# Fitting a nanobody to an SH3 domain-binding glutamic acid-rich-like protein

The surface covered by this nanobody consisted of neighbouring β-strands flanked by helices and loops, with lysines and acidic residues set among hydrophobic side chains. It belonged to the SH3 domain-binding glutamic acid-rich-like protein of leaf beetles (Chrysomelidae).

Target sequence: MVIEVYISLICGNTEIKSRQQRILSILDSKSIKYKIVDISGENNEESKRFMHENATEKGGTMSDPDPKFPLPPQFFNDGSYCGDYNSFDEANELGELKKFLRIEDKAFVEMETGMANKEIEVE

Starting nanobody: EVQLLESGGGEVQPGGSLRLSCAASGFTIVGYDYSWYRQAPGKQREWVSTITSHIDTYYAESVKGRFTISRDNAKNTLYLQMSSLRAEDTAVYYCARNNLWFYGGRPIPETVWGQGTLVTVKP

Predicted complex (target, then binder):
Amino acid sequence: MVIEVYISLICGNTEIKSRQQRILSILDSKSIKYKIVDISGENNEESKRFMHENATEKGGTMSDPDPKFPLPPQFFNDGSYCGDYNSFDEANELGELKKFLRIEDKAFVEMETGMANKEIEVE
Amino acid sequence: EVQLLESGGGEVQPGGSLRLSCAASGFTIVGYDYSWYRQAPGKQREWVSTITSHIDTYYAESVKGRFTISRDNAKNTLYLQMSSLRAEDTAVYYCARNNLWFYGGRPIPETVWGQGTLVTVKP
Repeated sequence: MVIEVYISLICGNTEIKSRQQRILSILDSKSIKYKIVDISGENNEESKRFMHENATEKGGTMSDPDPKFPLPPQFFNDGSYCGDYNSFDEANELGELKKFLRIEDKAFVEMETGMANKEIEVE
Repeated sequence: EVQLLESGGGEVQPGGSLRLSCAASGFTIVGYDYSWYRQAPGKQREWVSTITSHIDTYYAESVKGRFTISRDNAKNTLYLQMSSLRAEDTAVYYCARNNLWFYGGRPIPETVWGQGTLVTVKP
């Protein structure tokens, strides 16, 4: 199981930058294992195209409320679309982030157990 | 158990072709990046090619135009198509899953190695 977070590391839009920082901070605080997929690199055109073709939620912003292509951040689990920033934020507020990311309790426990032994002392 | 098993190695004449396979078991190959490496006797292991989860491909200069990396998600298998083989291509070829994970705000590199398959290009 691979949680993929699509982001643009080189980004001139401050709202998108803030969204990306926030969702990563939340994922880290919830001890969710993820992979970052950068769409801004010169050799990442296929990753960018994949996000544009497979993300169905656009994630409009104040400066671009009806974007032509889906905006980062976007979330996938094993290549299946989970949602955009707004869906992530809503799921987090409702305490349903595992459901939003489609994390099975058994798989999440095994992933957490493998990492949690290194981080239990903080809690 | 997470495993990668290479096959398809053998002896070939200069100018010949071989297709190497890397069968994954214990996990689905979806969402991961993969590389081929090779190691000639008495030399350091060298990178040959990488395919990302979204089929972006990269090649070492020494193999560009002669080798093609690919993936078949339905068969849970990676491939390296080698053509125009030369004596200097003689090596043990290894398949690897190369990922950088994020967990609790820490980057965690992970590499899973195959056992290797010998390719011999006769002089």

All structures and outcomes here came from computed predictions rather than measurements. Residues were numbered sequentially along each chain, not by an antibody scheme. Each round compared a variant with the working design, the best one so far.

## Round 1: D33→T

The D33→T variant was predicted to bind far more weakly than the starting design. D33, in CDR1, had formed a salt bridge with target K35, which neutral threonine could not reproduce. Losing that attraction may have been responsible, although the variant could not be placed reliably on the target. D33 stayed.

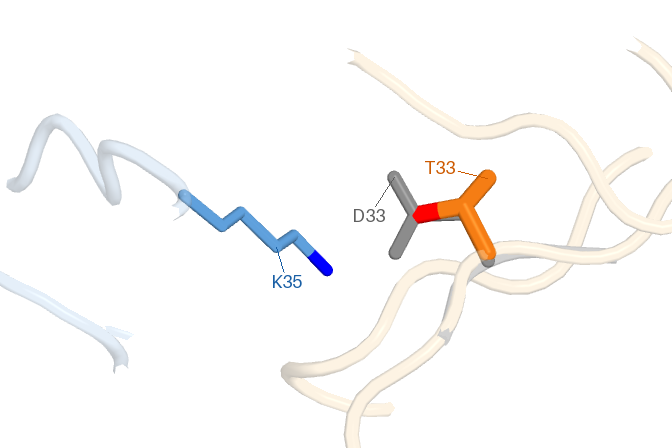
D33→T is shown beside target K35 with the variant laid onto the earlier pose, the old side chain gray, the new one orange and the target residue blue. Each close-up shows one of several predicted models, with close polar atoms joined by dashes; only those that persist from model to model count as bonds in the text.

## Round 2: V30→D + Y103→H

In the model, V30→D + Y103→H made the nanobody bind much worse. V30 in CDR1 had rested against target D78, and Y103 in CDR3 against target S31, K33 and M115. No dependable structure emerged. Repulsion between the aspartates and poorer packing by the smaller histidine were both plausible causes, and neither change was kept.

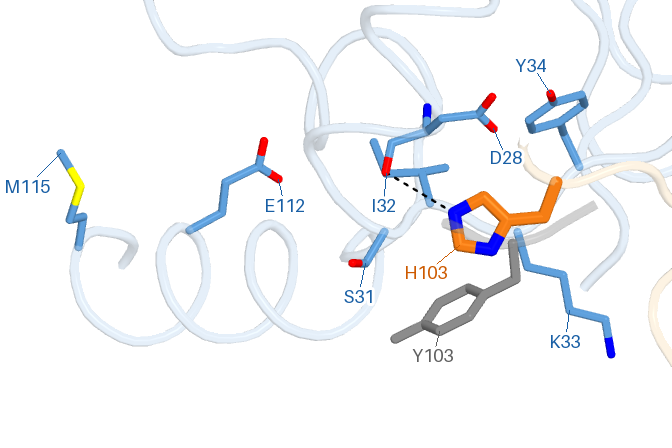
Y103→H is shown with target residues including S31, K33 and M115.

## Round 3: W101→V

The nanobody carrying W101→V far outperformed the working design in predicted binding. The CDR3 tryptophan had covered target V2, K33, Y34 and K35, whereas valine touched only V2 and K33.

The binder also shifted. Its F27 met target D78, and its T28 and V30 settled against target F50. Binder V30 left target D78, binder Y32 left target V2, and the salt bridge from D33 to target K35 disappeared, so that bridge was dispensable in this pose. The smaller side chain probably let CDR1 find a better fit. This variant became the working design.

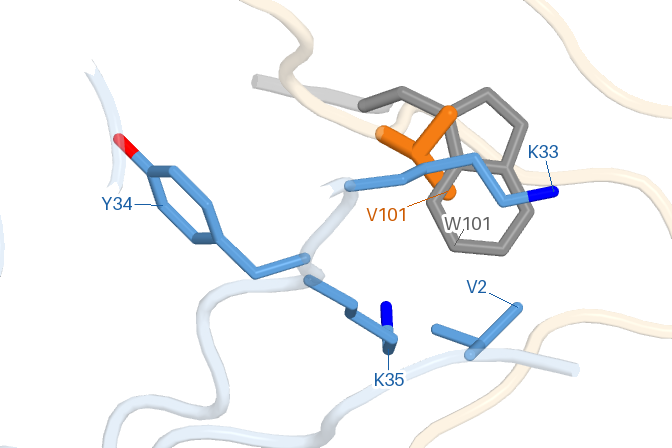
W101→V is shown with target V2, K33, Y34 and K35.

## Round 4: V101→I + F102→Y

For the V101→I + F102→Y variant, computed binding was on par with the working design. Isoleucine touched target K33 but not V2. Tyrosine, like phenylalanine, lay against target Y34 and I36 and kept a backbone-to-backbone hydrogen bond with that Y34. Elsewhere, binder E110 lost its salt bridge to target K33. The pair was not adopted.

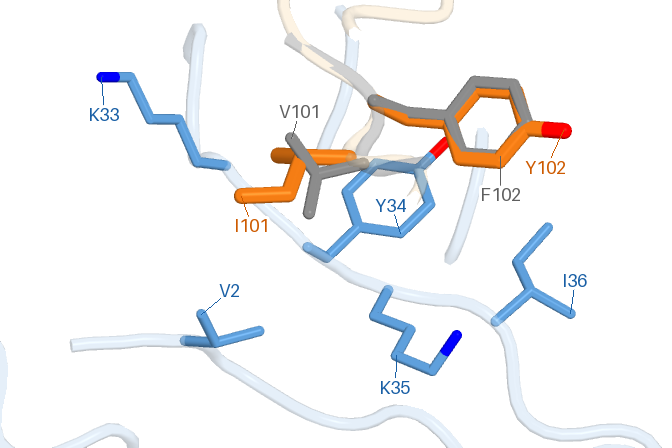
V101→I + F102→Y is shown with target V2 and K33 through I36.

## Round 5: H54→G + F102→Y

Together, H54→G + F102→Y made the nanobody bind better in the prediction. H54, in CDR2, had contacted target N43 and hydrogen-bonded to target N44, while glycine only grazed them. Y102 preserved the contacts of F102. The contacts did not explain the gain, and neither change was tested alone. Both were carried forward.

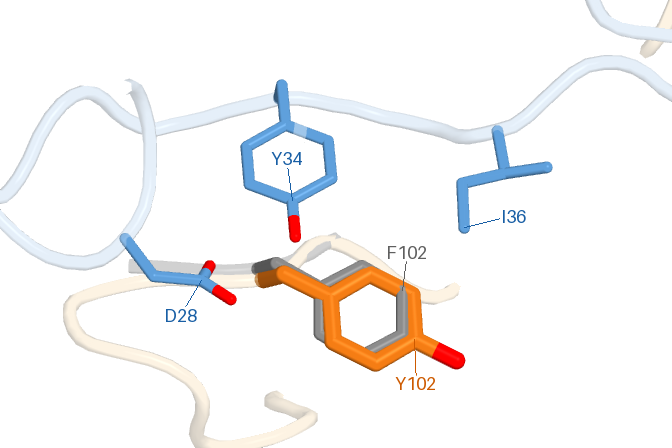
F102→Y is shown near target D28, Y34 and I36, with the old binder laid onto the new pose.

## Round 6: Y32→F + Y103→H

With Y32→F + Y103→H, the nanobody fell far short of the working design in modelled binding. Y32 in CDR1 had hydrogen-bonded to target E4 and lain against E4 and K35, while Y103 had contacted target S31, K33 and M111. Phenylalanine lacked the hydroxyl suited to a carboxylate partner, but the variant's placement was uncertain and histidine could also have been responsible. Both tyrosines stayed.

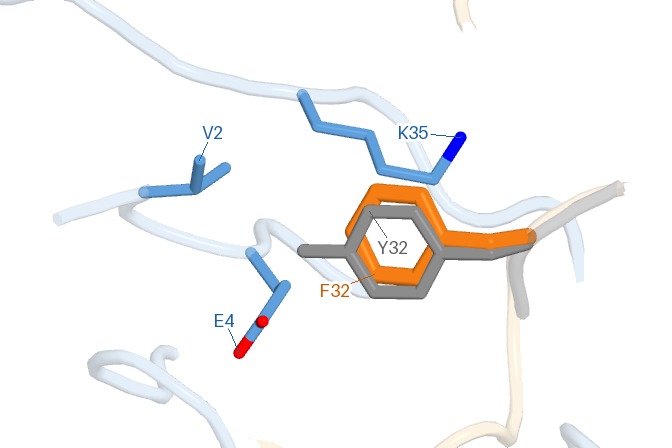
Y32→F is shown near target V2, E4 and K35, with the variant laid onto the earlier pose.

## Round 7: Y103→M + G104→R

The Y103→M + G104→R variant was expected to bind far more weakly than the working design. Methionine retained contact with target K33 but gave up S31 and M111. Arginine leaned on target S31, where glycine had only brushed D28 and S31. The pose moved, and binder N99 lost its hydrogen bond to target K35. Removing a ring while adding bulk next door may have unsettled CDR3, and the pair was dropped.

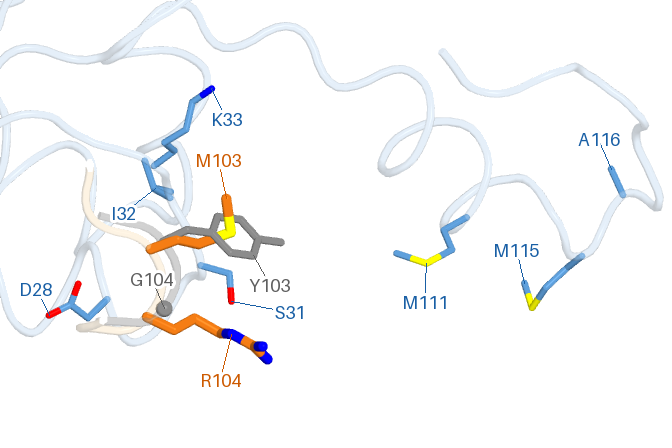
Y103→M + G104→R is shown with target residues including D28, S31, K33 and M111.

## Round 8: Y32→E + I55→N

Introducing Y32→E + I55→N made predicted binding much worse. I55 in CDR2 had scarcely reached target E46, whereas Y32 had engaged target E4 and K35. Glutamate would have brought negative charge toward that E4, but with two changes and no trustworthy pose, this explanation remained tentative. The working design stood.

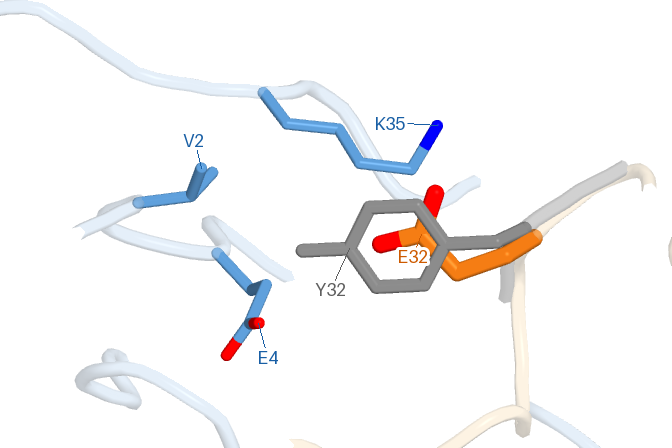
Y32→E is shown near target V2, E4 and K35, with the variant laid onto the earlier pose.

## Round 9: T28→L + G54→L

The nanobody bearing T28→L + G54→L underperformed the working design in computed binding. L28 in CDR1 kept the contact with target F50 and added G79, while L54 pressed against target N43 and N44. The extra packing did not explain the decline, though leucine may have been a poor partner for those polar amides. Neither leucine was retained.

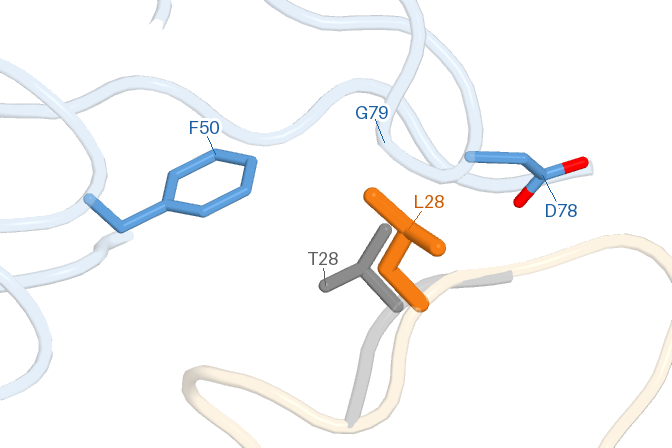
T28→L is shown with target F50, D78 and G79.

## Round 10: G31→P + Y34→L

For the G31→P + Y34→L variant, predicted binding was stronger than that of the working design. In CDR1, G31 had made a backbone hydrogen bond to target K35, and proline instead nestled against target K35 and V37. Binder position 34 made no lasting target contact before or after.

Binder V30 gained contact with target E46 and binder V101 with target V2, while binder R71 lost its salt bridge to target E46. Proline may have stiffened the loop while supplying nonpolar surface, but an indirect effect of leucine could not be excluded. Both changes entered the working design.

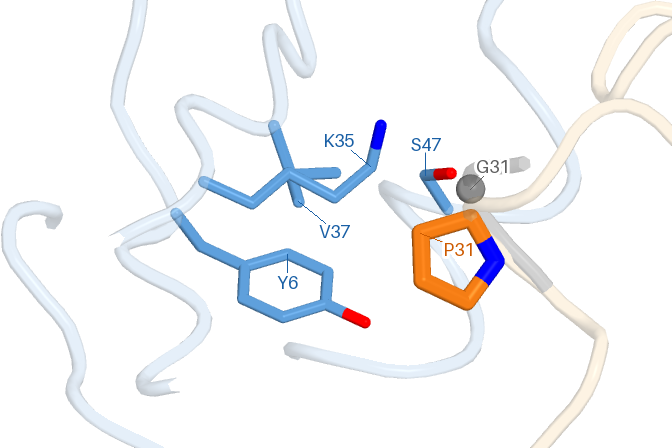
G31→P is shown with target Y6, K35, V37 and S47.

## Round 11: Y32→R + S53→N

According to the model, Y32→R + S53→N made the nanobody bind far worse. S53 in CDR2 had only skimmed target E46, while Y32 had spanned target E4 and K35. Arginine might have suited the glutamate yet repelled the lysine, although no reliable complex was available to check this. The changes were set aside.

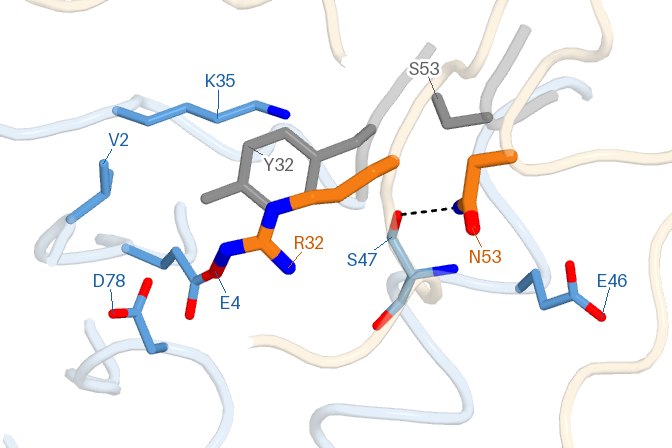
Y32→R + S53→N is shown with target residues including E4, K35 and E46.

## Round 12: L100→Y + Y103→P

Carrying L100→Y + Y103→P, the nanobody trailed the working design in predicted binding. It adopted a different pose. L100 in CDR3 had lightly touched target K35, but Y100 lay against target T14 and made a backbone hydrogen bond to target Q21. P103 had no persistent contact to replace those of tyrosine with target S31 and K33. The new contacts apparently did not compensate, and the variant was discarded.

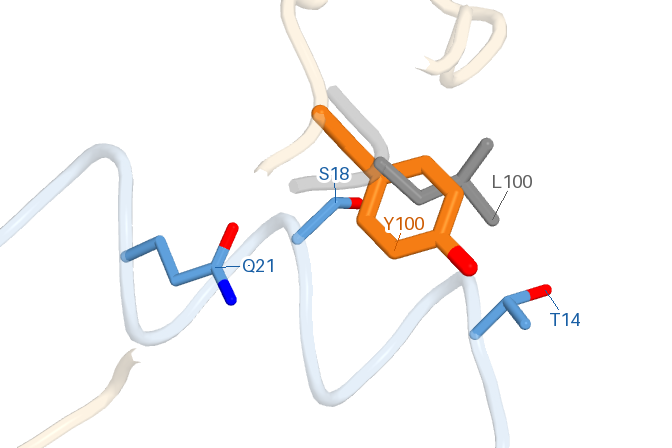
L100→Y is shown near target T14, S18 and Q21, with the old binder laid onto the new pose.

## Round 13: Y103→R + G105→R

The Y103→R + G105→R variant had far weaker modelled binding than the working design. Y103 had rested on target S31 and K33, and G105 had made a backbone hydrogen bond to target D28. In the variant's different pose, R103 found no stable partner and R105 touched target M62. Two long, positive side chains may have been hard to accommodate near target K33. Neither was kept.

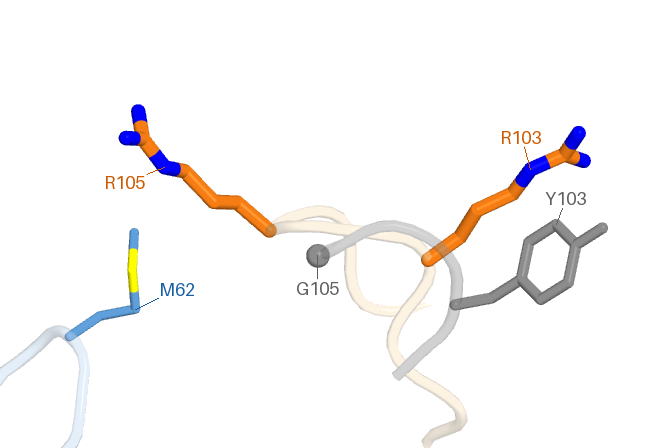
Y103→R + G105→R is shown with target M62, with the old binder laid onto the new pose.

## Round 14: P31→G + V101→I

The combination P31→G + V101→I made computed binding worse. Glycine recovered its backbone hydrogen bond to target K35 but gave up proline's packing against K35 and V37, and binder V30 lost contact with target E46. I101 still touched target V2 and K33 but exchanged Y34 for K35. The result was consistent with a useful proline, without isolating its effect. P31 and V101 stayed.

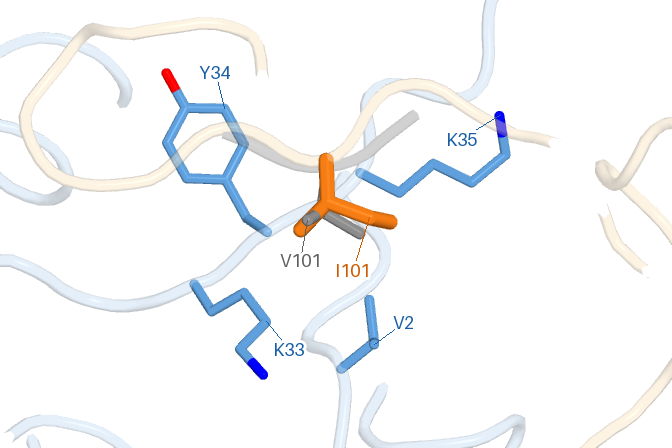
V101→I is shown with target V2, K33, Y34 and K35.

## Round 15: Y32→E

With Y32→E, the nanobody fell far below the working design in predicted binding. Glutamate formed a salt bridge with target K35 but placed a like charge beside target E4, tyrosine's former hydrogen-bond partner. The pose shifted. Binder D56 gained a hydrogen bond to target N43, while binder T28 lost its packing against target G79, and binder P31 and N99 lost theirs against target K35.

This single change suggested that a salt bridge could not repay the nearby repulsion and the missing ring. Y32 was retained.

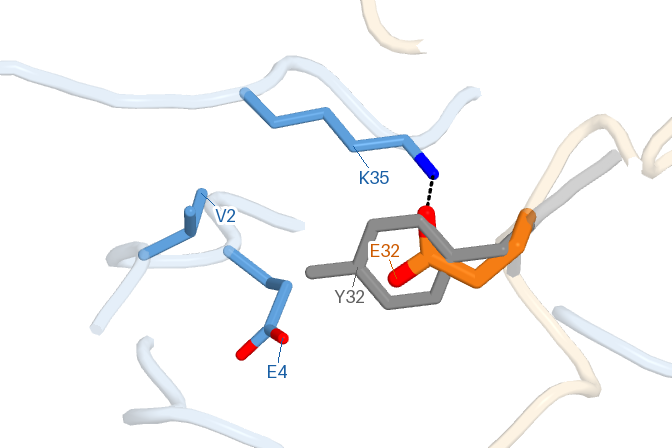
Y32→E is shown with target V2, E4 and K35.

## The best design and the target's preferences

The highest-ranked variant was that of round 10, carrying G31→P + Y34→L + H54→G + W101→V + F102→Y. It was predicted to bind far better than the start, and its interface was modelled with confidence.

Final nanobody: EVQLLESGGGEVQPGGSLRLSCAASGFTIVPYDLSWYRQAPGKQREWVSTITSGIDTYYAESVKGRFTISRDNAKNTLYLQMSSLRAEDTAVYYCARNNLVYYGGRPIPETVWGQGTLVTVKP

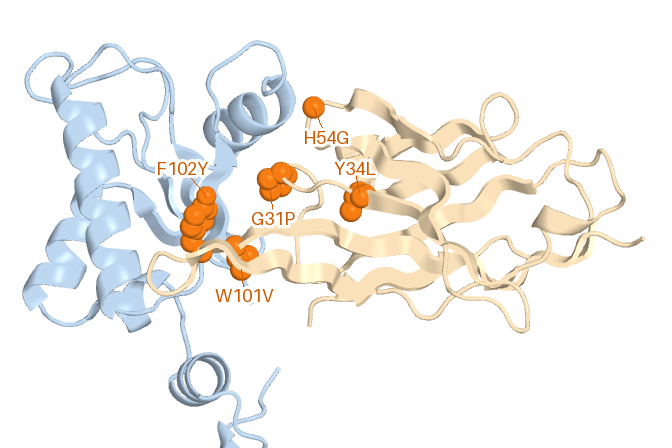
The final complex is shown with the target pale blue, the binder pale orange and the side chains that differ from the start as orange spheres.

The predictions favored an interface carried by CDR1 and CDR3, converging around target K35. In CDR1, aromatic F27 met target D78, compact T28 and V30 covered target F50, and P31 fitted against target K35 and V37. Tyrosine was preferred at binder position 32, probably because it could both hydrogen-bond to target E4 and pack against K35 without adding charge. Every variant with phenylalanine, glutamate or arginine there fared far worse, though only glutamate was tested alone.

In CDR3, the predictions favored a small hydrophobic residue over tryptophan at 101, an aromatic ring at 102 with its backbone paired to target Y34, and tyrosine at 103 against target S31 and K33. Binder N99, G105 and E110 supplied polar links to target K35, D28 and K33, respectively. On the evidence of paired changes, the things to avoid were replacing Y103, putting arginine at 104 or 105, placing aspartate at 30, and adding leucines at 28 and 54. Overall, the predictions favored side chains that let both loops settle together, even at the cost of an individual salt bridge.